# Minibinder design against a Hymenobacter STAS/SEC14 domain-containing protein

The target is a STAS/SEC14 domain-containing protein from Hymenobacter.

Target sequence: MNLRHLCTAPHVKVYFDSWNNWLYIEWEGALTLPAVQYACLEVAQCFVKHAYPRVLNSDAQVTSLPWEVVPWLTKHFFPYLELAGIEQLAWVHAPVVRAFGLSAQVREQLPYLNIGVFADLENATSWLQQTNPAYEGSHVPLPRPVAGETLLAQAVVHFKQALAHQGIDAELAARP

Starting binder sequence: MMSRKEARELYRLLFNELYERYSIRNGGKPLSKKERKIIRRLAKKVLVIISGPEDEEDIEDFDD

Structure prediction before any mutation:
């Protein structure tokens, strides 16, 4: 694992693993709906110029998750991830989080996304490493074709406008 | 604000992008009727997110 930091927002850090060539997303703390919405905007921006077909997502350090986050993610965020070209998602979940219900909803909404759910990072990493070695030996993110970049940039603009209308910013996202 | 004509054109672009991606995953083969239905549903969900229609029902006729 060789992590290059891409962004930080309240409750989330995003890295590129240049050794494995995948996106690593690490969540922590007591989440609120505004915090998740703001963090998802920052994550969405990471996909605009670069493709990350394999994603390692960990909420192992999350201490609470409000129920309102689940329908919001499935309706408003996970379709973005499909457009962004995610093919495999390894999902490490906290014991206190009901990731079972969320992963089932994602599978219903995104039937072509290959989702693995794990209790620990080692098993998630091993599972994700079994995928296509076409990315092997590359230490940089894949560039996104221009047409795809334009579509994702439009989605991010809409997302920013929606959050701005709701008064959701980094300060609100950081509040306990 | 996107016009309905502009939204219909964006839907076509989203569908074509998704179709090409899934065709490549299937070895370059044309997608089945069932697979195309799934992609149309997904393209409409993304269009609602991008363009701001209130729901998928408002754009259900974009497949015509």
């Amino acid at each position: 694992m060789n992590l290059r930091h891409l962004c930080t927002a309240p409750h989330v850090k995003v890295y590129f693993d240049s050794w494995n060539n995948w996106l690593y997303i690490e969540w922590e703390g007591a989440l609120t709906l505004p915090a998740v919405q703001y963090a998802c905007l920052e994550v969405a921006q990471c996909f605009v110029k670069h493709a990350y077909p394999r994603v390692l997502n960990s909420d192992a350090q999350v201490t609470s998750l409000p129920w309102e986050v689940v329908p919001w993610l499935t309706k408003h965020f996970f379709p973005y991830l499909e457009l962004a070209g995610i093919e495999q998602l390894a999902w490490v979940h906290a014991p206190v989080v009901r990731a079972f219900g969320l992963s089932a909803q994602v599978r219903e909404q995104l039937p072509y996304l290959n989702i693995g759910v794990f209790a620990d990072l080692e098993n998630a990493t091993s599972w994700l490493q079994q995928t296509n070695p076409a990315y092997e030996g590359s230490h940089v993110p894949l560039p996104r074709p221009v047409a795809g970049e334009t579509l994702l940039a439009q989605a991010v603009v809409h997302f920013k406008q929606a959050l701005a209308h709701q008064g959701i910013d980094a300060e609100l996202a950081a509040r306990p | 604000m996107m016009s309905r004509k502009e939204a219909r054109e964006l839907y076509r672009l989203l569908f074509n992008e998704l179709y090409e991606r899934y065709s490549i995953r299937n070895g370059g083969k044309p997608l089945s009727k069932k697979e195309r239905k799934i992609i149309r549903r997904l393209a409409k969900k993304v269009l609602v997110i991008i363009s701001g229609p209130e729901d998928e029902e408002d754009i259900e006729d974009f497949d015509d």

All structures here are computed, and every verdict on binding comes from a predicted interface rather than a measurement.

## 1. Binder positions 49 and 50

The first mutant changes isoleucine 49 to phenylalanine and isoleucine 50 to methionine, both in helix 2. Predicted affinity is much higher, and it becomes the incumbent.

The starting binder cannot be placed on the target with confidence. Now its Phe49 nestles among the target's Trp72, His76, Phe77, Tyr80 and Phe159, an aromatic cluster well suited to another ring. Its flexible Met50 lies against target Ala155 and His158. Either mutation, or both, could account for the gain.

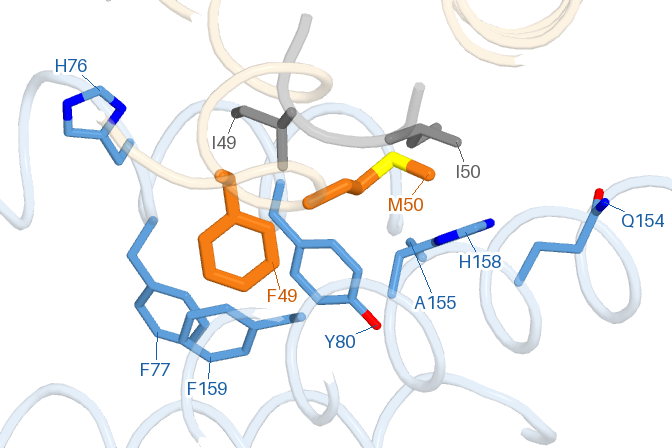
Isoleucine 49 to phenylalanine and isoleucine 50 to methionine, with old side chains gray, new ones orange, and target residues including His76, Phe77, Tyr80, His158 and Phe159 blue. Here and below, any dashes link polar atoms that lie close in one sampled model; only those that persist from model to model count as bonds in the text.

## 2. Binder position 50

Changing methionine 50 to tyrosine brings a large predicted loss.

Methionine rests on target Ala155 and His158, whereas the tyrosine mutant has no reliable docked position. A slender, adaptable chain probably fits here better than a broad, rigid ring.

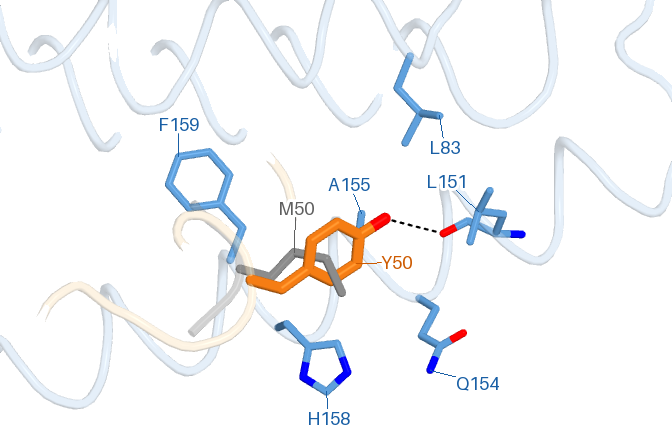
Methionine 50 to tyrosine, with target Leu151, Ala155, His158 and Phe159.

## 3. Binder positions 41 and 56

With arginine 41 to serine in helix 2 and glutamate 56 to lysine in helix 3, predicted affinity is far lower.

Binder Arg41 lies along target Gln109 and hydrogen-bonds to its backbone, and binder Glu56 forms a salt bridge with target Lys75. Neither replacement keeps a lasting contact: serine is presumably too short, and lysine carries the same charge as Lys75. A new salt bridge from binder Arg25 to target Glu82 does not compensate.

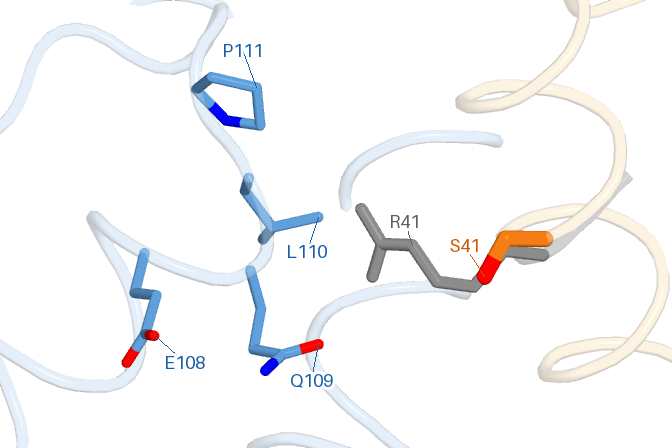
Arginine 41 to serine, with target Glu108, Gln109, Leu110 and Pro111.

## 4. Binder positions 35 and 41

This mutant takes glutamate 35 to isoleucine and arginine 41 to proline, both in helix 2. The result is a predicted loss.

Ile35 sits against target Tyr112, which glutamate only grazes, but Pro41 gives up the hold on target Gln109. Proline also lacks the backbone NH that stabilizes a helix. Distortion could explain why, further along, binder Val48 leaves target His76 and binder Phe49 leaves target Phe77.

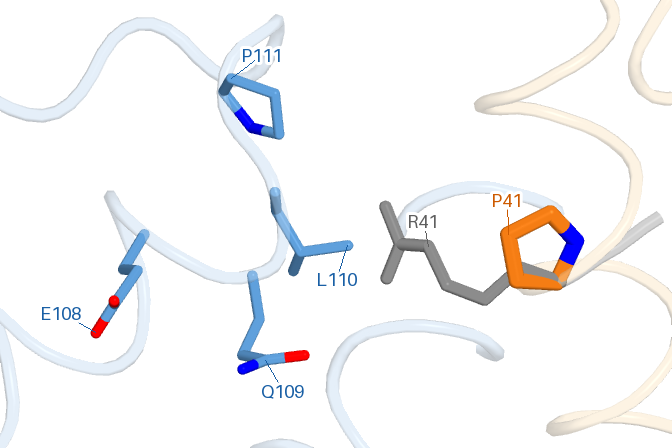
Arginine 41 to proline, with target Gln109 and its neighbors Glu108, Leu110 and Pro111.

## 5. Binder positions 35 and 52

Glutamate 35 to aspartate is paired with glycine 52 to alanine, in the loop after helix 2. Predicted affinity is lower.

The shorter Asp35 meets target Tyr112 and hydrogen-bonds to it, while Ala52 loses glycine's faint contact with target Ala162. Elsewhere, new polar links form, but the hydrogen bonds from binder Glu6 to target His158 and from binder Arg41 to target Gln109 disappear. The interface seems to rearrange, and neither mutation can be singled out.

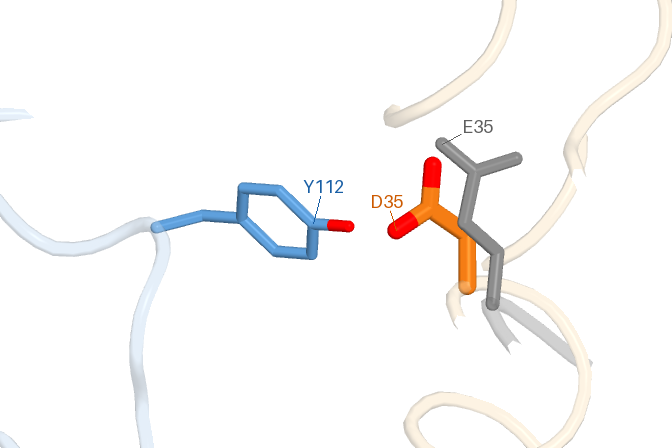
Glutamate 35 to aspartate, with target Tyr112.

## 6. Binder position 54

A large predicted loss follows from glutamate 54 to histidine, in helix 3.

Glutamate only brushes target His165 and histidine makes no stable contact, which hardly explains so large an effect. The cause may be indirect, since binder Glu56 loses its salt bridge to target Lys75 and binder Glu6 its bond to target His158.

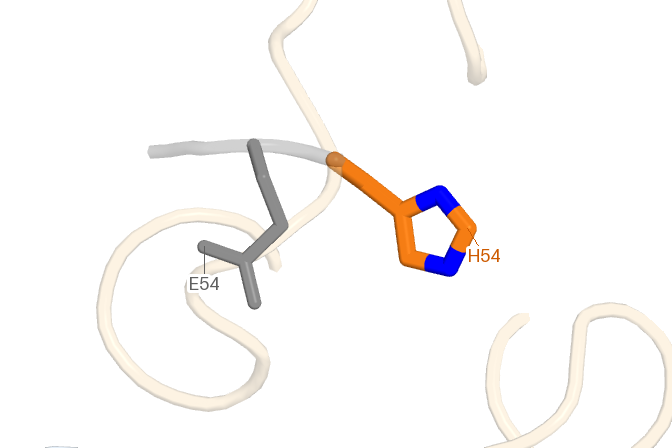
Glutamate 54 to histidine, with the old binder overlaid on the new pose and no target residue near enough to draw.

## 7. Binder positions 49 and 56

Here the mutations are phenylalanine 49 to tyrosine and glutamate 56 to tryptophan. Predicted affinity is much lower.

Tyr49 keeps target His76 and Phe159 and gains a backbone hydrogen bond to target His158, but no longer reaches the target's Trp72, Phe77 or Tyr80. Its hydroxyl may be hard to bury in that cluster. Trp56 also forfeits the salt bridge to target Lys75, so either mutation could be costly.

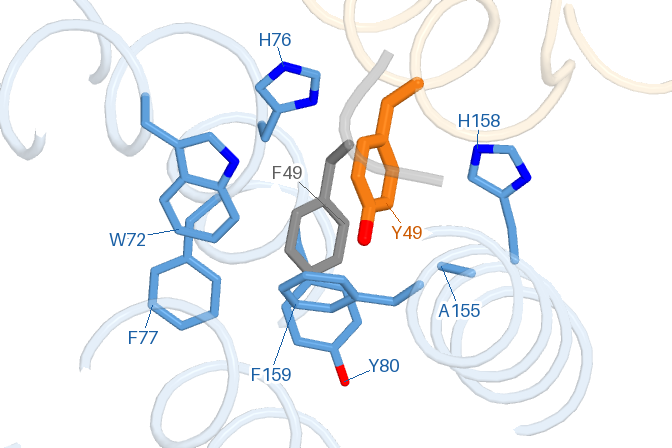
Phenylalanine 49 to tyrosine, with target Trp72, His76, Phe77, Tyr80, His158 and Phe159.

## 8. Binder position 21

Arginine 21 to glutamine, in helix 1, gives a predicted gain, and this mutant is the new incumbent.

Arginine hydrogen-bonds to the target backbone at Glu82, Gly85 and Ile86. Glutamine bonds instead to the backbone of target Leu83. A shorter, neutral donor may fit this helix end with less strain, so a wider bonding network is not necessarily an advantage.

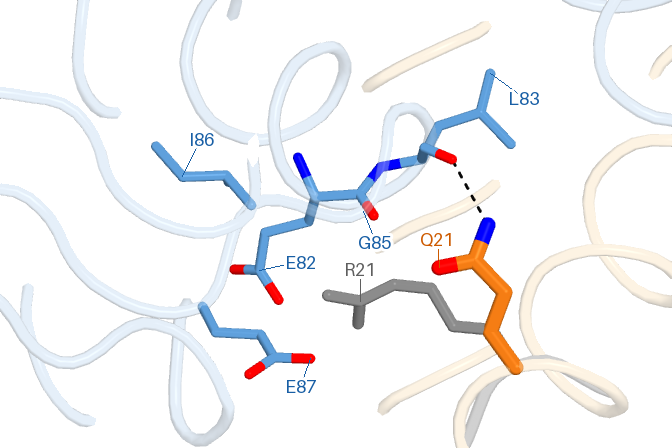
Arginine 21 to glutamine, with target Glu82, Leu83, Gly85 and Ile86.

## 9. Binder positions 2 and 42

When methionine 2 to arginine, near the N-terminus, is combined with leucine 42 to alanine in helix 2, predicted affinity is far lower.

Met2 leans on target His158, but arginine finds no steady partner. Leu42 covers target Pro79 and Glu82, whereas alanine only just reaches Glu82. Both mutations remove nonpolar contact surface, a plausible shared cause.

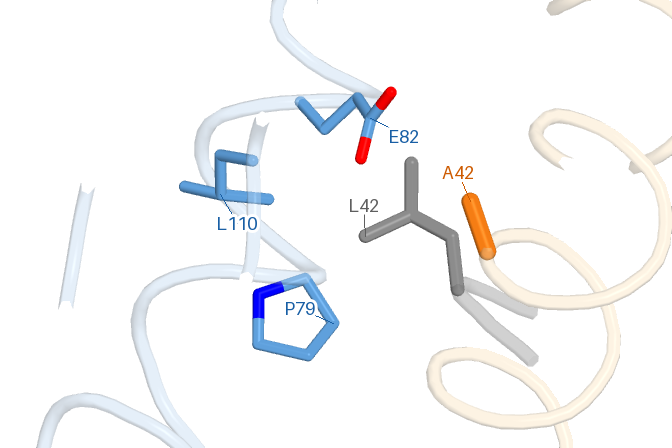
Leucine 42 to alanine, with target Pro79, Glu82 and Leu110.

## 10. Binder position 52

Glycine 52 to threonine produces a predicted loss.

Glycine scarcely meets target Ala162. Threonine settles against target His165, and binder Pro53 reaches target Gln166, but binder Arg41 and Leu42 draw back from target Gln109 and Pro79, respectively. The loop may need glycine's backbone freedom to seat helix 2, which would also fit the alanine mutant.

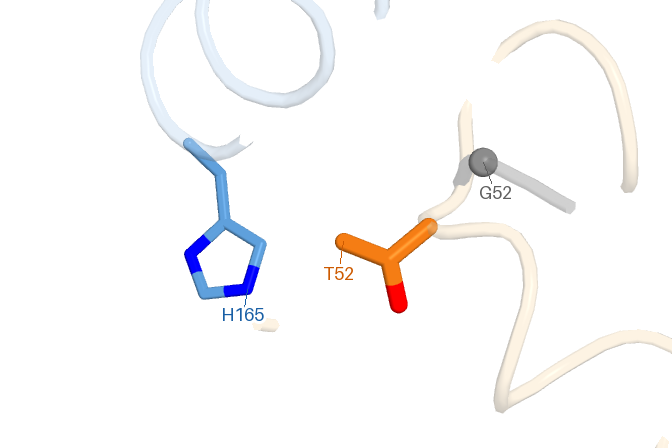
Glycine 52 to threonine, with target His165.

## 11. Binder positions 14 and 45

The mutations are leucine 14 to isoleucine in helix 1 and lysine 45 to arginine in helix 2. Predicted affinity is higher, and both pass into the incumbent.

Ile14 keeps leucine's hydrophobic partners, target Leu83 and Leu151. Arg45 retains lysine's contact with target Pro79 and its hydrogen bond to target Gln109, and also extends along target Lys75. Arginine's longer reach may help, though neither mutation is tested alone.

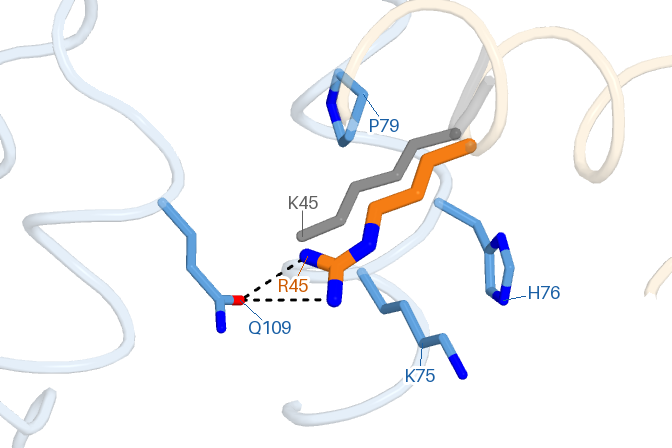
Lysine 45 to arginine, with target Lys75, His76, Pro79 and Gln109.

## 12. Binder position 17

For glutamate 17 to histidine, in helix 1, the outcome is a large predicted loss.

Both side chains lie against target Leu83 and Leu151, and histidine adds a hydrogen bond to the Leu83 backbone. However, the binder shifts: its Met2 and Glu6 let go of target His158, and its Ile14 leaves target Leu83. The ring apparently fits only by displacing helix 1.

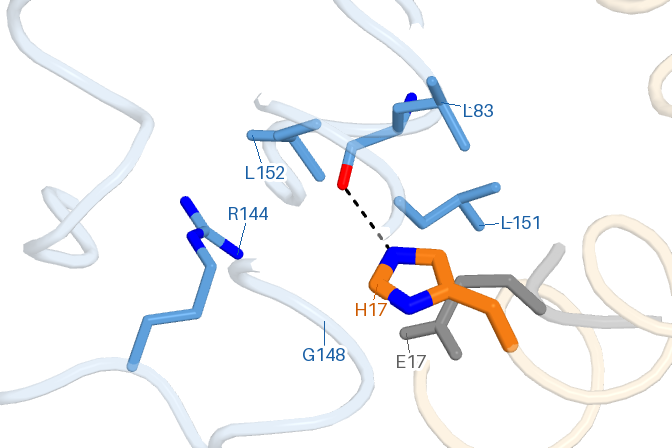
Glutamate 17 to histidine, with target Leu83, Arg144, Gly148 and Leu151.

## 13. Binder positions 17 and 22

Glutamate 17 to histidine now comes with tyrosine 22 to glutamine, also in helix 1. Predicted affinity is much lower than the incumbent's.

Gln22 touches target Tyr112, as tyrosine does. The binder again shifts and loses the same contacts with target His158 and Leu83. Since His17 does this alone, the mutant reveals little about Gln22.

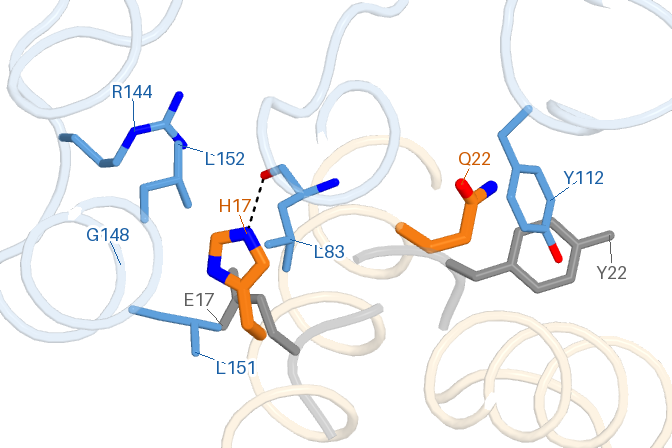
Glutamate 17 to histidine and tyrosine 22 to glutamine, with target Leu83, Tyr112 and Leu151.

## 14. Binder positions 22 and 52

Tyrosine 22 to glutamine together with glycine 52 to leucine gives a predicted loss.

Gln22 stays beside target Tyr112. Leu52 trades glycine's light contact with target Ala162 and Gln166 for a place against target His158. Binder Glu6 loses its bond to that histidine, and binder Arg45 and Glu56 both release target Lys75. This again fits a loop that prefers glycine, although Gln22 may contribute.

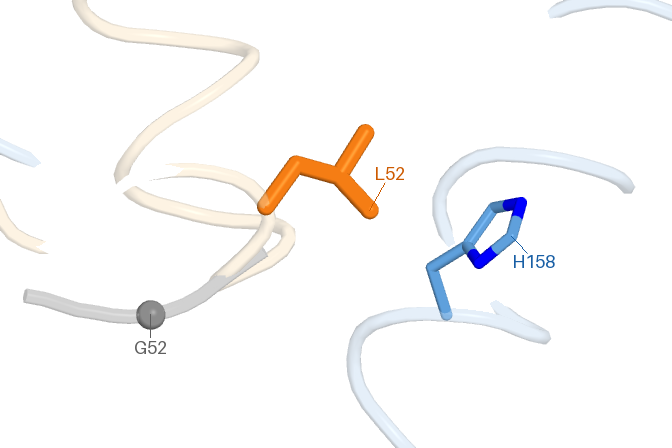
Glycine 52 to leucine beside target His158, with the old binder overlaid on the new pose.

## 15. Binder positions 25 and 31

Arginine 25 to tyrosine in helix 1 and leucine 31 to phenylalanine in the following loop leave predicted affinity essentially unchanged. The incumbent stays.

Tyr25 still lies against target Glu87 but cannot form arginine's salt bridge. Phe31 reaches target Tyr112, which leucine does not reliably touch. The added aromatic contact may offset the lost charge pair, or both may matter little.

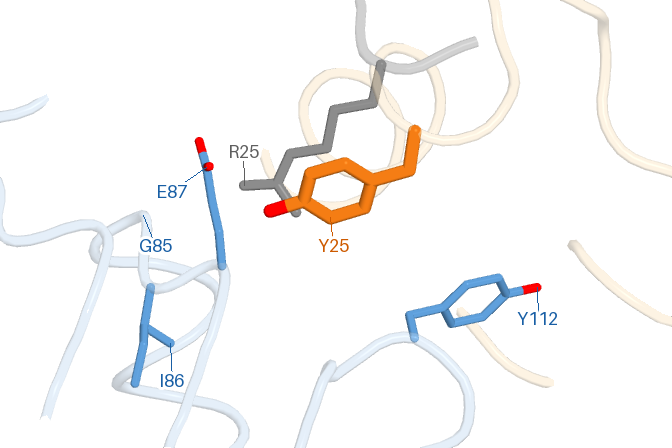
Arginine 25 to tyrosine, with target Gly85, Ile86, Glu87 and Tyr112.

## 16. Binder position 22

On its own, tyrosine 22 to glutamine causes a large predicted loss.

Either residue contacts target Tyr112, but glutamine offers no ring to pair with it. Binder Glu6 also loses its hydrogen bond to target His158, so Tyr22 may help orient helix 1. The contacts do not explain why the loss is milder when Leu52 is also present.

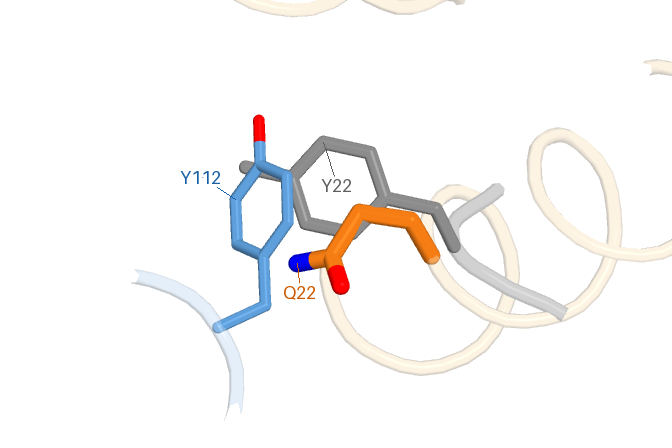
Tyrosine 22 to glutamine, with target Tyr112.

## 17. Binder positions 13 and 51

With leucine 13 to glutamine in helix 1 and serine 51 to threonine in helix 2, predicted affinity is lower.

Both positions remain peripheral. Gln13 skims target Leu151, as leucine does, and now Gln154 too, while Thr51 is as marginal as serine at target Ala162. The bond from binder Glu6 to target His158 is lost, but the local contacts offer no clear reason.

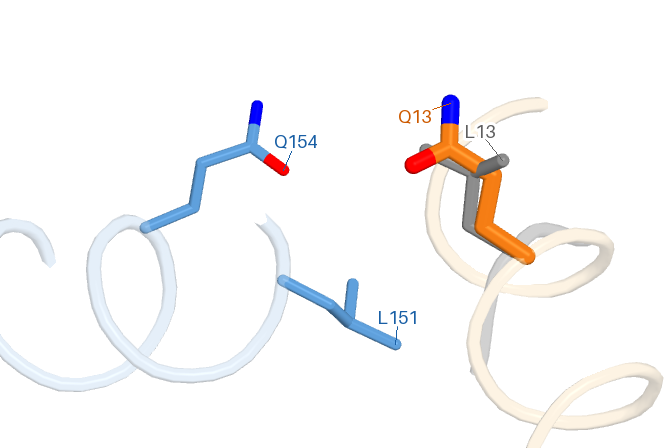
Leucine 13 to glutamine, with target Leu151 and Gln154.

## The resulting design

The best design is mutant 11, which carries Ile14, Gln21, Arg45, Phe49 and Met50. Its interface is modelled with confidence, and its predicted affinity is far higher than that of the starting binder.

Final binder sequence: MMSRKEARELYRLIFNELYEQYSIRNGGKPLSKKERKIIRRLAKRVLVFMSGPEDEEDIEDFDD

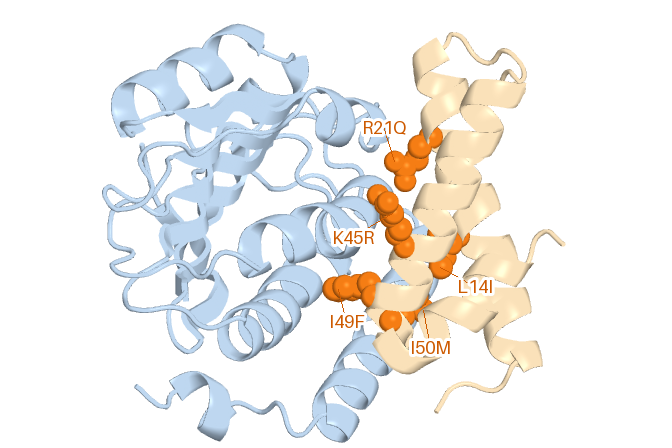
The final complex, with the target pale blue, the binder pale orange and side chains that differ from the start as orange spheres.

## What this target wants

The predictions favor a nonpolar anchor on binder helix 2: phenylalanine at 49 in the target's cluster of Trp72, His76, Phe77, Tyr80 and Phe159, and flexible methionine at 50 against target Ala155 and His158. Binder Leu42 and Val46 cover target Pro79. Long or charged side chains surround this core, with binder Arg41 and Arg45 bonding to target Gln109 and binder Glu56 pairing with target Lys75. Support for most of these comes from paired mutations.

On helix 1, the predictions favor an aliphatic residue at 14 and glutamate at 17 over target Leu83 and Leu151, glutamine at 21 for the Leu83 backbone, and tyrosine at 22 beside target Tyr112. The bond from binder Glu6 to target His158 vanishes in many predicted losses, though it may simply mark a well-seated binder.

The clearest things to avoid are tyrosine at 50, histidine at 17 or 54, and glutamine at 22. Every mutant that replaces Gly52 is also a predicted loss. Overall, the predictions favor preserving how both helices sit on the target over adding a local contact that disturbs them.